Mutating a minibinder against a PemK/MazF family toxin

The target is a type II toxin-antitoxin system PemK/MazF family toxin from Methylocystaceae.

Target sequence: MTRYAPGDVVVVPFPYSDRFAEKRRPALVVSNDEVMSAGFLWLVMITTAQNSGMEQDIIIEDLSAAGLSRPSIVRPVKIANVEPSRIVRRAGRLGAEQAEAVFAAVRSFIGRDRPKPRKGAS

Starting binder, 70 residues: DDDDDDDDDSPEEQARMPGIAIFYFERTDGDNRARVFYRARGEVRSRDFSFDSASDAPYALLRATRALLR

The two are predicted to dock like this:
């Protein structure tokens, strides 16, 4: 079993919308060993900076370390849950400072550190 | 060119891949809520989940995803 760590940039195949081919896309690993022990990996998708338009998008600064050739952003509002066997390869890693920024953004959507009040008013 | 990324970034399109689920987080104030897109019986479907505790959300999402992708 290939192990992937948070901060790794990986390549994942996705189907084209109108044909029988796959489009390979970069993604950032944000999941810990507990997710992998459950048989999954959580990925935040990476897309071209030309598609930036969401406030939480994070611009990737060191493209070479991440194994990327085009200006790219990380979009933490959407997470893909995949089996590790779907990964084609590891392309690189995100720099530690940017990885921490993405993890903080993901935590704000998934794992806040306080219980949210629940109120069934009706 | 080959910059059709917005169409490929659709949760519905991404969930068409077997064994994948897409968590989409809503940005509502004070809300721990996710919409999960998944494939079942050859179709892409979605479900909304709300969580009482953010610290429980990762485990609840893992459990739900295993059930949804069976």
């Amino acid at each position: 079993m290939t192990r992937y760590a948070p901060g790794d940039v990986v390549v994942v195949p996705f189907p084209y919308s109108d044909r029988f081919a796959e489009k390979r896309r970069p993604a950032l690993v944000v999941s810990n060993d507990e997710v992998m022990s459950a048989g999954f990996l959580w990925l935040v998708m990476i897309t071209t900076a030309q598609n930036s338009g969401m406030e939480q998008d994070i611009i990737i600064e060191d493209l070479s370390a991440a194994g990327l050739s085009r200006p790219s952003i990380v979009r933490p509002v959407k997470i893909a849950n995949v089996e590790p066997s779907r990964i084609v390869r590891r392309a690189g890693r995100l720099g530690a400072e940017q990885a921490e920024a993405v993890f903080a953004a993901v935590r704000s959507f998934i794992g806040r550190d306080r219980p949210k009040p629940r109120k069934g008013a009706s | 060119d080959d910059d059709d990324d917005d169409d490929d970034d659709s949760p519905e399109e991404q969930a068409r891949m077997p064994g994948i689920a897409i968590f989409y987080f809503e940005r509502t104030d004070g809300d721990n809520r996710a919409r999960v897109f998944y494939r079942a019986r050859g179709e892409v479907r979605s479900r909304d989940f709300s969580f009482d505790s953010a610290s429980d959300a990762p485990y609840a999402l893992l459990r739900a995803t295993r059930a949804l992708l069976r």

All structures and binding changes here are computed predictions, not experimental observations.

Variant 1. The starting binder is the first reference, the design to beat. Its loop residue Ala54 rests on target Gly111 and Arg112, and Arg66, in the second helix, on target Phe40. Do p.Ala54Ser and p.Arg66Gln impair binding? Prediction: No, binding is left essentially intact, and the reference stays. Ser54 has no steady partner and Gln66 still meets Phe40, suggesting that neither original side chain is critical.

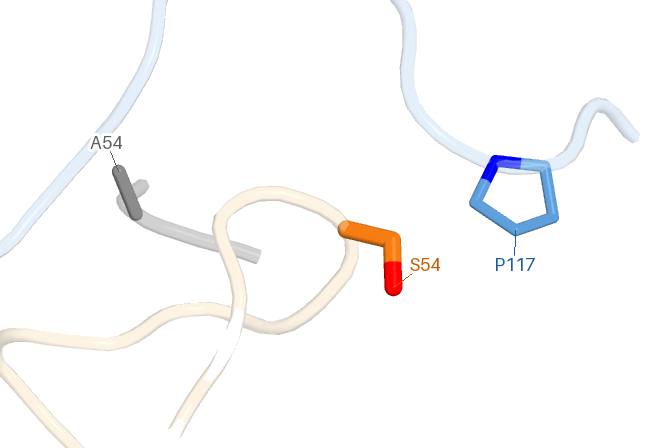
p.Ala54Ser near target Pro117, with the old side chain gray, the new one orange and target residues blue. Here and below, any dashes link polar atoms that lie close in one sampled model; a bond that most other predictions lack is treated as absent in the text.

Variant 2. In the binder's acidic N-terminal loop, Asp3 has no steady partner and Asp5 only grazes target Lys23, Thr47, Thr48 and Asn51. Is p.Asp3Phe with p.Asp5Pro a downgrade? Prediction: No, an upgrade, and the new reference. The pose shifts, Phe3 settles against target Val11, Arg24, Arg25, Pro26 and Leu68, and the Pro5 backbone hydrogen-bonds to Arg25. The ring probably anchors the loop on nonpolar surface, while proline may stiffen it.

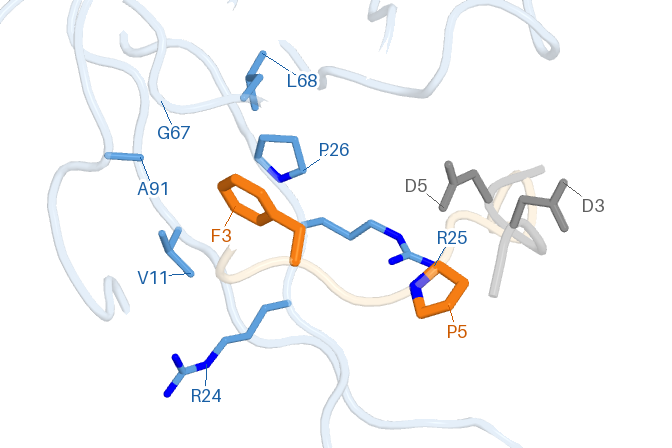
p.Asp3Phe and p.Asp5Pro with target Val11, Arg24, Arg25, Pro26 and Leu68.

Variant 3. Phe25, in the binder's first strand, pairs backbones with target Val77 and lies against Val77, Ile79, Phe109 and Ile110. Asn32, in the second strand, touches the last two. What is expected of p.Phe25Leu with p.Asn32Arg? Prediction: Probably improved binding, and this becomes the reference. Leu25 keeps the same partners, while Arg32 gives up Ile110 but forms a salt bridge with target Asp113. That charge pair is a plausible, though unisolated, source of the gain.

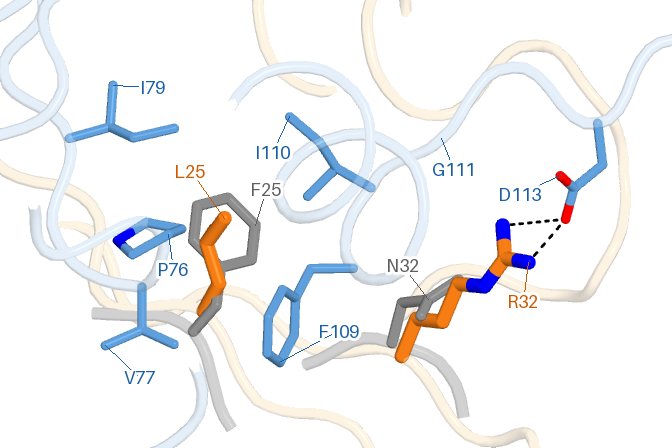
p.Phe25Leu and p.Asn32Arg with target Val77, Ile79, Phe109, Ile110 and Asp113.

Variant 4. Binder loop residue Asp6 forms a salt bridge with target Arg25 and a hydrogen bond with Thr47; Ile22, in the first strand, contacts target Lys78 and Ala80. Do p.Asp6Asn and p.Ile22Tyr impair binding? Prediction: Yes, severely. The model cannot place the binder reliably. Tyrosine may be too bulky between the paired strands, although Asn6 also removes a charge.

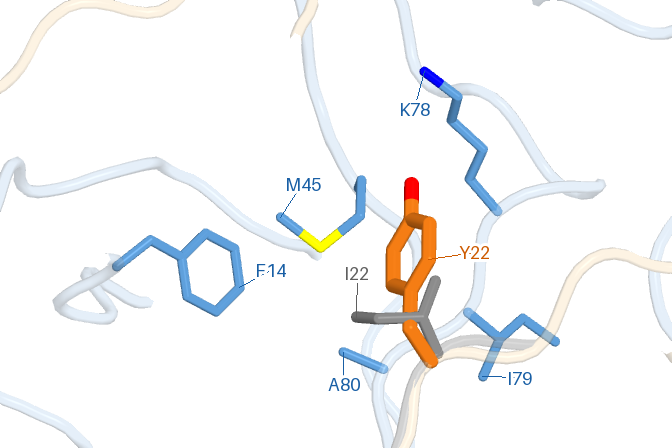
p.Ile22Tyr with target Phe14, Lys78 and Ala80.

Variant 5. Binder Phe3 covers the target patch around Val11 and Pro26, while Leu69, in the second helix, only brushes target Asn81. Is p.Phe3Val with p.Leu69Ser a downgrade? Prediction: Yes, a downgrade. Val3 retains only Val11 and Pro26, Ser69 finds no steady partner, and neighboring loop hydrogen bonds to target Arg24 and Arg25 disappear. Valine is probably too small to hold the loop in place.

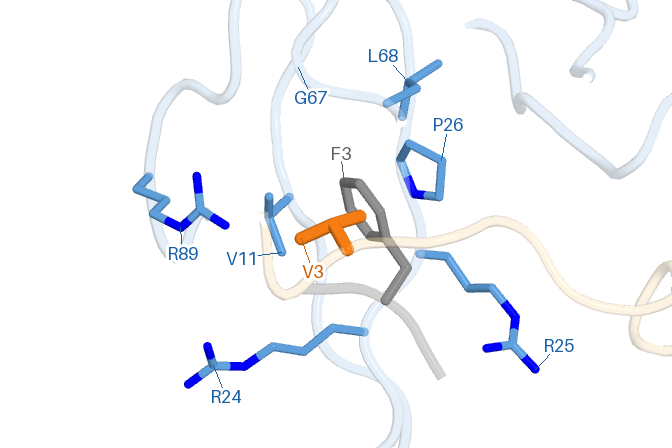
p.Phe3Val with target Val11, Arg24, Arg25, Pro26 and Leu68.

Variant 6. Binder loop residue Asp2 forms salt bridges with target Arg24 and Arg89; Leu62, in the second helix, meets target Glu34, Val35, Ala38 and Phe40. What should we expect from p.Asp2Leu with p.Leu62Tyr? Prediction: Probably diminished binding. Leu2 moves onto Val11 and Pro26 as binder Phe3 loses Val11, Arg24 and Arg25. Tyr62 trades Glu34 and Val35 for Trp42. Lost salt bridges and competition for the Phe3 site may both contribute.

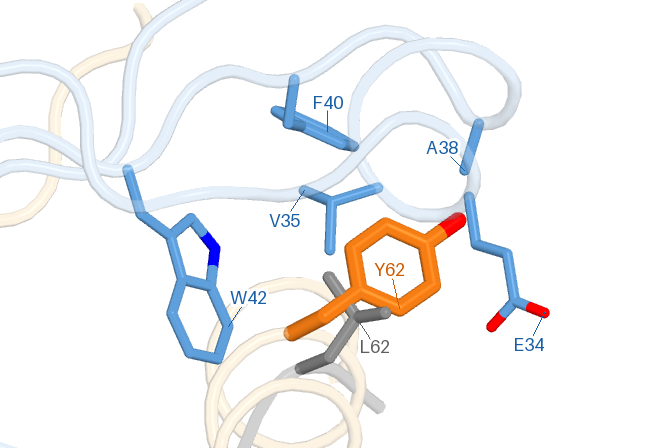
p.Leu62Tyr with target Glu34, Val35, Ala38, Phe40 and Trp42.

Variant 7. Binder Leu25 sits among target Val77, Ile79, Phe109 and Ile110, while Arg63, in the second helix, has no steady target contact. Do p.Leu25Phe and p.Arg63Leu impair binding? Prediction: Yes, greatly. Phe25 keeps its backbone pairing but stops packing against Val77, and Leu63 gains no partner. These changes hardly explain so large a drop, especially as earlier references carry Phe25.

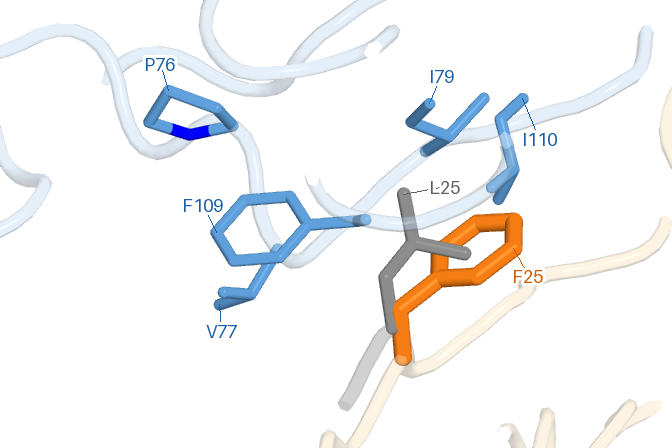
p.Leu25Phe with target Val77, Ile79, Phe109 and Ile110.

Variant 8. Binder Phe23, in the first strand, pairs backbones with target Ile79 and contacts Trp42, Ile79 and Asn81; Phe3 occupies the target's Val11 patch. Is p.Phe3Val with p.Phe23His a downgrade? Prediction: Yes, a large one. No reliable complex emerges. Since Val3 still permits docking in variant 5, suspicion falls on the more polar His23 in a largely hydrophobic site.

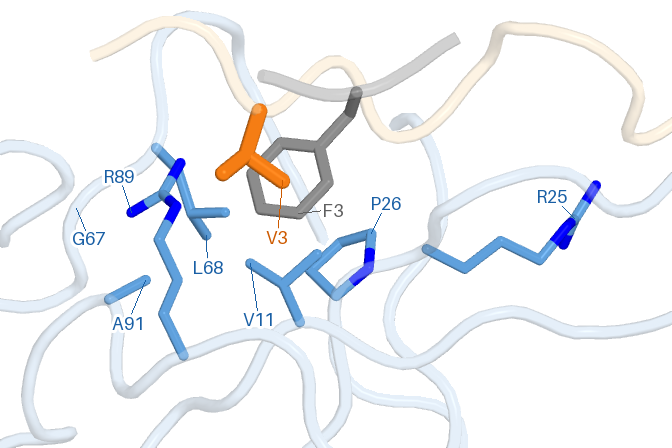
p.Phe3Val with target Val11, Arg25, Pro26 and Leu68.

Variant 9. Binder Asp6 engages target Arg25, Thr47 and Thr48, and Ala57, which begins the second helix, touches target Ile110. What is the likely outcome of p.Asp6Ser with p.Ala57Gly? Prediction: Probably unchanged binding, so the reference stays. Ser6 only grazes Arg25, Thr47 and Asn51, and Gly57 skims Ile110, which binder Phe51 now contacts. The Asp6 salt bridge appears dispensable, pointing toward Tyr22 as the problem in variant 4.

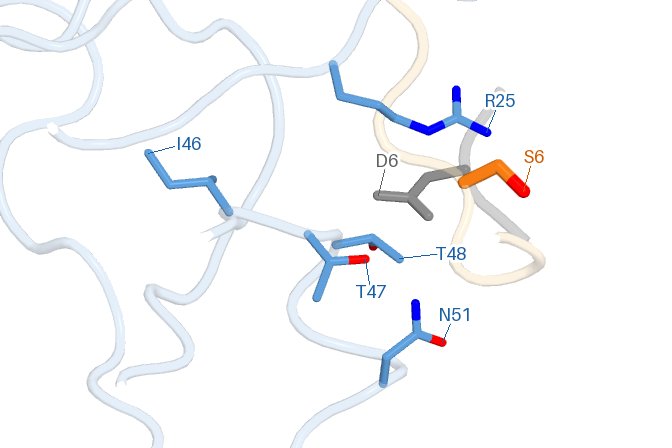
p.Asp6Ser with target Arg25, Thr47, Thr48 and Asn51.

Variant 10. Binder loop residue Asp8 touches target Asn51 and forms a salt bridge with Arg75, while Ala57 rests on target Ile110. Do p.Asp8Thr and p.Ala57Phe impair binding? Prediction: Yes, sharply. Thr8 loses the salt bridge, and Phe57 reaches target Trp42 as well as Ile110. Despite that added contact, the ring may crowd the helix, though the lost charge could also matter.

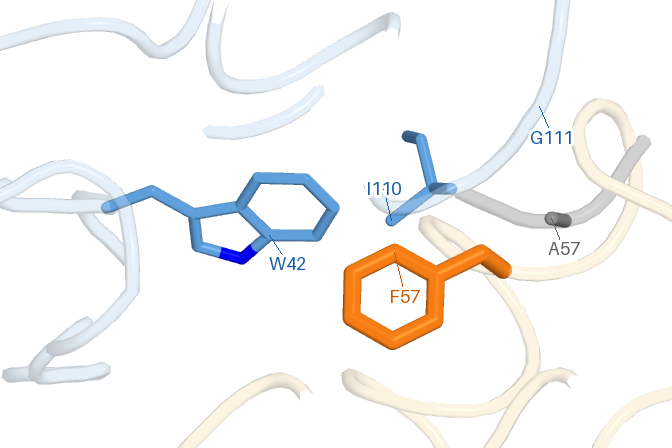
p.Ala57Phe with target Trp42, Ile110 and Gly111.

Variant 11. Binder Phe3 spans target Val11, Arg24, Arg25, Pro26 and Leu68, and Leu62 spans target Glu34, Val35, Ala38 and Phe40. Is p.Phe3Asp with p.Leu62Ala a downgrade? Prediction: Yes, it is. Asp3 keeps only Leu68, Ala62 keeps only Val35, and binder Asp4 loses its hydrogen bonds to target Arg24. Both mutations remove hydrophobic surface, the likely cause.

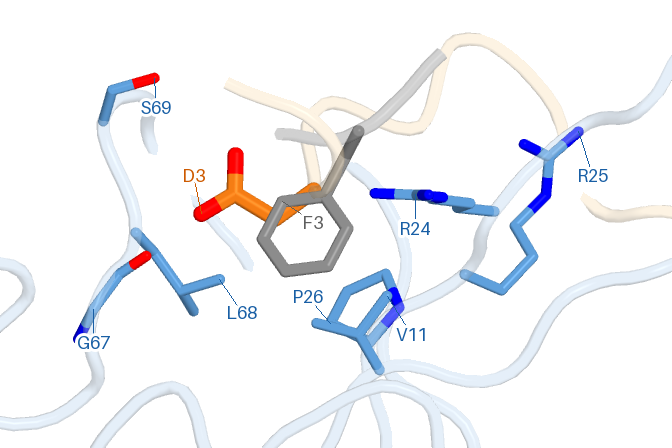
p.Phe3Asp with target Val11, Arg24, Arg25, Pro26 and Leu68.

Variant 12. Binder Asp6 bridges to target Arg25, and Leu25 nestles against target Val77, Ile79, Phe109 and Ile110. What is expected of p.Asp6Glu with p.Leu25Ile? Prediction: Probably diminished binding. Glu6 hardly reaches Arg25, Ile25 loses Ile79, and binder Phe23 slips off target Trp42 and Asn81. Because variant 9 tolerates losing the salt bridge, isoleucine's branching near the backbone is the likelier cause.

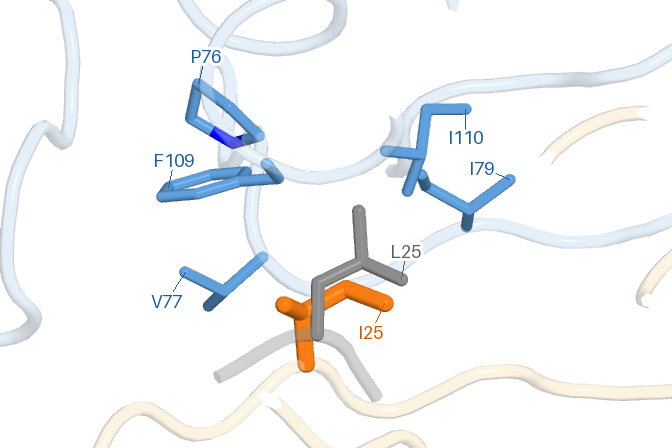
p.Leu25Ile with target Val77, Ile79, Phe109 and Ile110.

Variant 13. Binder Phe23 lies against target Trp42, Ile79 and Asn81, and Ala57 against target Ile110. Do p.Phe23Ser and p.Ala57Ile impair binding? Prediction: Yes, drastically. The binder has no dependable docked position. Serine would leave the aromatic ring's space unfilled and isoleucine may crowd the helix; either could be responsible.

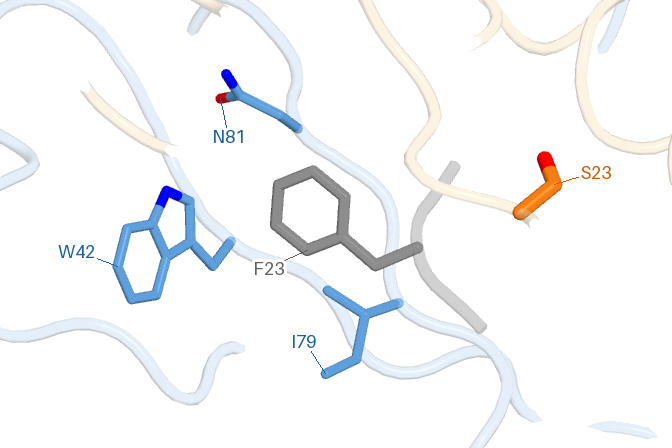
p.Phe23Ser with target Trp42, Ile79 and Asn81.

Variant 14. Ile20, just before the binder's first strand, contacts target Phe14 and Val82, while Ala57 meets target Ile110. Is p.Ile20Leu with p.Ala57Val a downgrade? Prediction: Yes, a steep one. Both new residues keep those partners, so local contacts do not explain it, though distant loop hydrogen bonds to target Arg24 and Arg25 vanish. Valine, like isoleucine, may suit this helix position poorly.

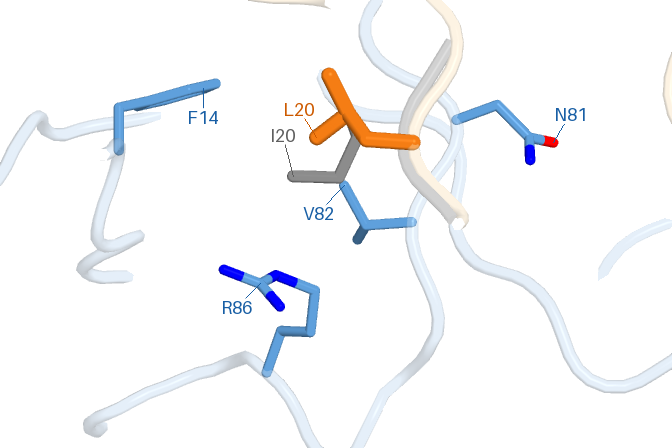
p.Ile20Leu with target Phe14, Val82 and Arg86.

Variant 15. Binder loop residue Met17 touches target Pro13, Phe14, Pro15 and Arg86, and Ala57 touches target Ile110. What should we expect from p.Met17Ala with p.Ala57Pro? Prediction: Probably improved binding, making this the reference. Ala17 keeps only Pro15, while binder Ile20 picks up Arg86. Pro57 contacts both Ile110 and Gly111. Proline is compact and often suits the start of a helix, which may explain the gain, though neither mutation is tested alone.

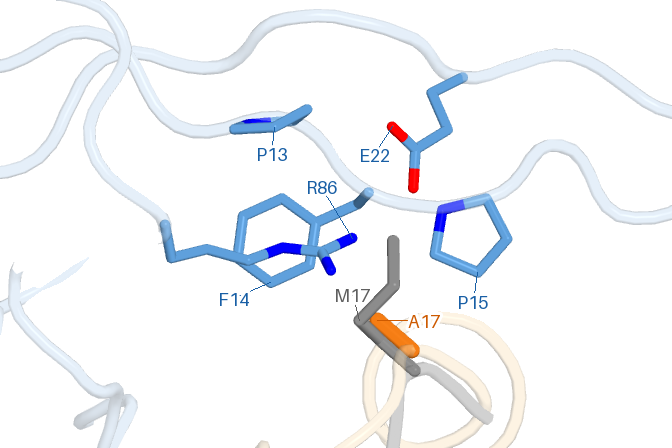
p.Met17Ala with target Pro13, Phe14, Pro15 and Arg86.

Variant 16. Binder loop residue Phe51 leans on target Ile110, and Leu69 now rests on target Phe40. Do p.Phe51Tyr and p.Leu69Ile impair binding? Prediction: Yes, heavily. Tyr51 still meets Ile110, but Ile69 only brushes Phe40 and Asn81, and binder Phe23 loses target Trp42. A poorly accommodated hydroxyl or altered helix packing could contribute, but the contacts leave the size of the drop unexplained.

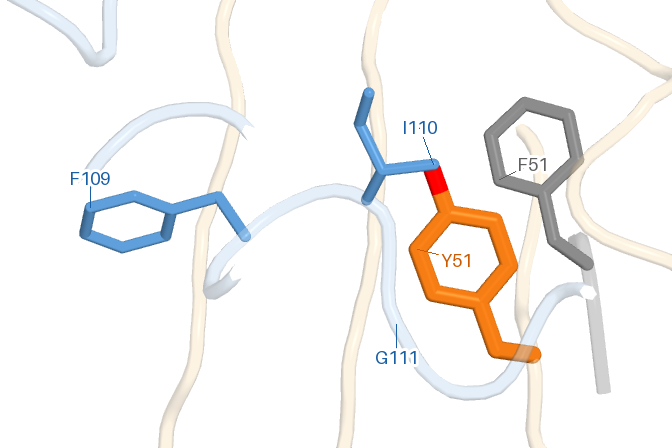
p.Phe51Tyr with target Phe109, Ile110 and Gly111.

Variant 17. Pro58, in the first turn of the binder's second helix, contacts target Trp42 and Ile110. Is p.Pro58Ala a downgrade? Prediction: No, an upgrade, and it becomes the reference. Ala58 keeps both partners and adds a backbone hydrogen bond with Ile110, while binder Leu62 gains Trp42. Alanine has the backbone NH that proline lacks, which probably explains this single mutation's benefit.

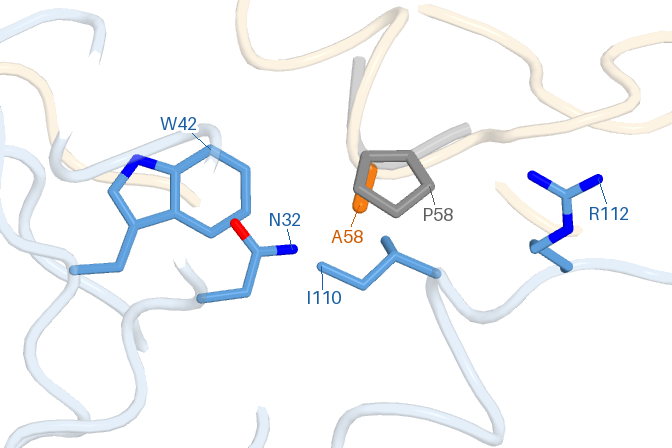
p.Pro58Ala with target Trp42, Ile110 and Arg112.

Variant 17 is the best design overall, with a confidently modelled interface and far better predicted binding than the start. It carries p.Asp3Phe, p.Asp5Pro, p.Met17Ala, p.Phe25Leu, p.Asn32Arg, p.Pro57Ala's converse p.Ala57Pro, and p.Pro58Ala.

Final binder: DDFDPDDDDSPEEQARAPGIAIFYLERTDGDRRARVFYRARGEVRSRDFSFDSASDPAYALLRATRALLR

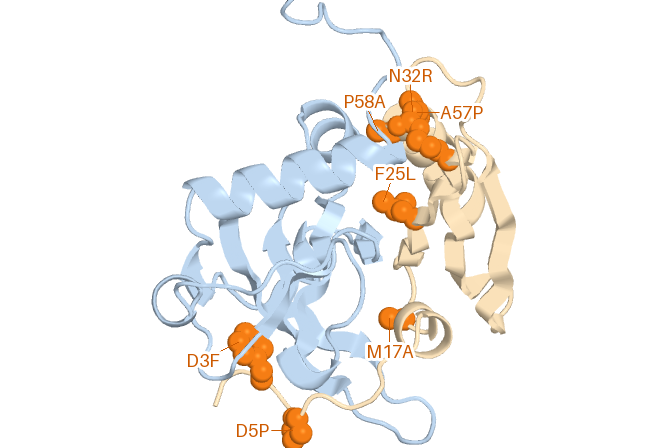
The final complex, with the target pale blue, the binder pale orange and side chains that differ from the start as orange spheres.

For this target, the predictions favor a binder strand whose residues 21, 23 and 25 pair backbones with target Asn81, Ile79 and Val77, presenting hydrophobic Ile22, Phe23 and Leu25. In the binder's N-terminal loop, they favor an aromatic ring at position 3, over target Val11 and Pro26, with proline at 5 and acidic residues facing nearby arginines, although Asp6 seems replaceable. Binder Arg32 complements target Asp113. The second helix does best with Pro57, a free backbone NH at 58 for target Ile110, and Leu62 against target Val35, Phe40 and Trp42.

The predictions disfavor small residues at binder position 3, polar ones at 23, tyrosine at 22, isoleucine at 25, and valine, isoleucine or phenylalanine at 57. These mutations all come in pairs, so their individual effects remain inferences.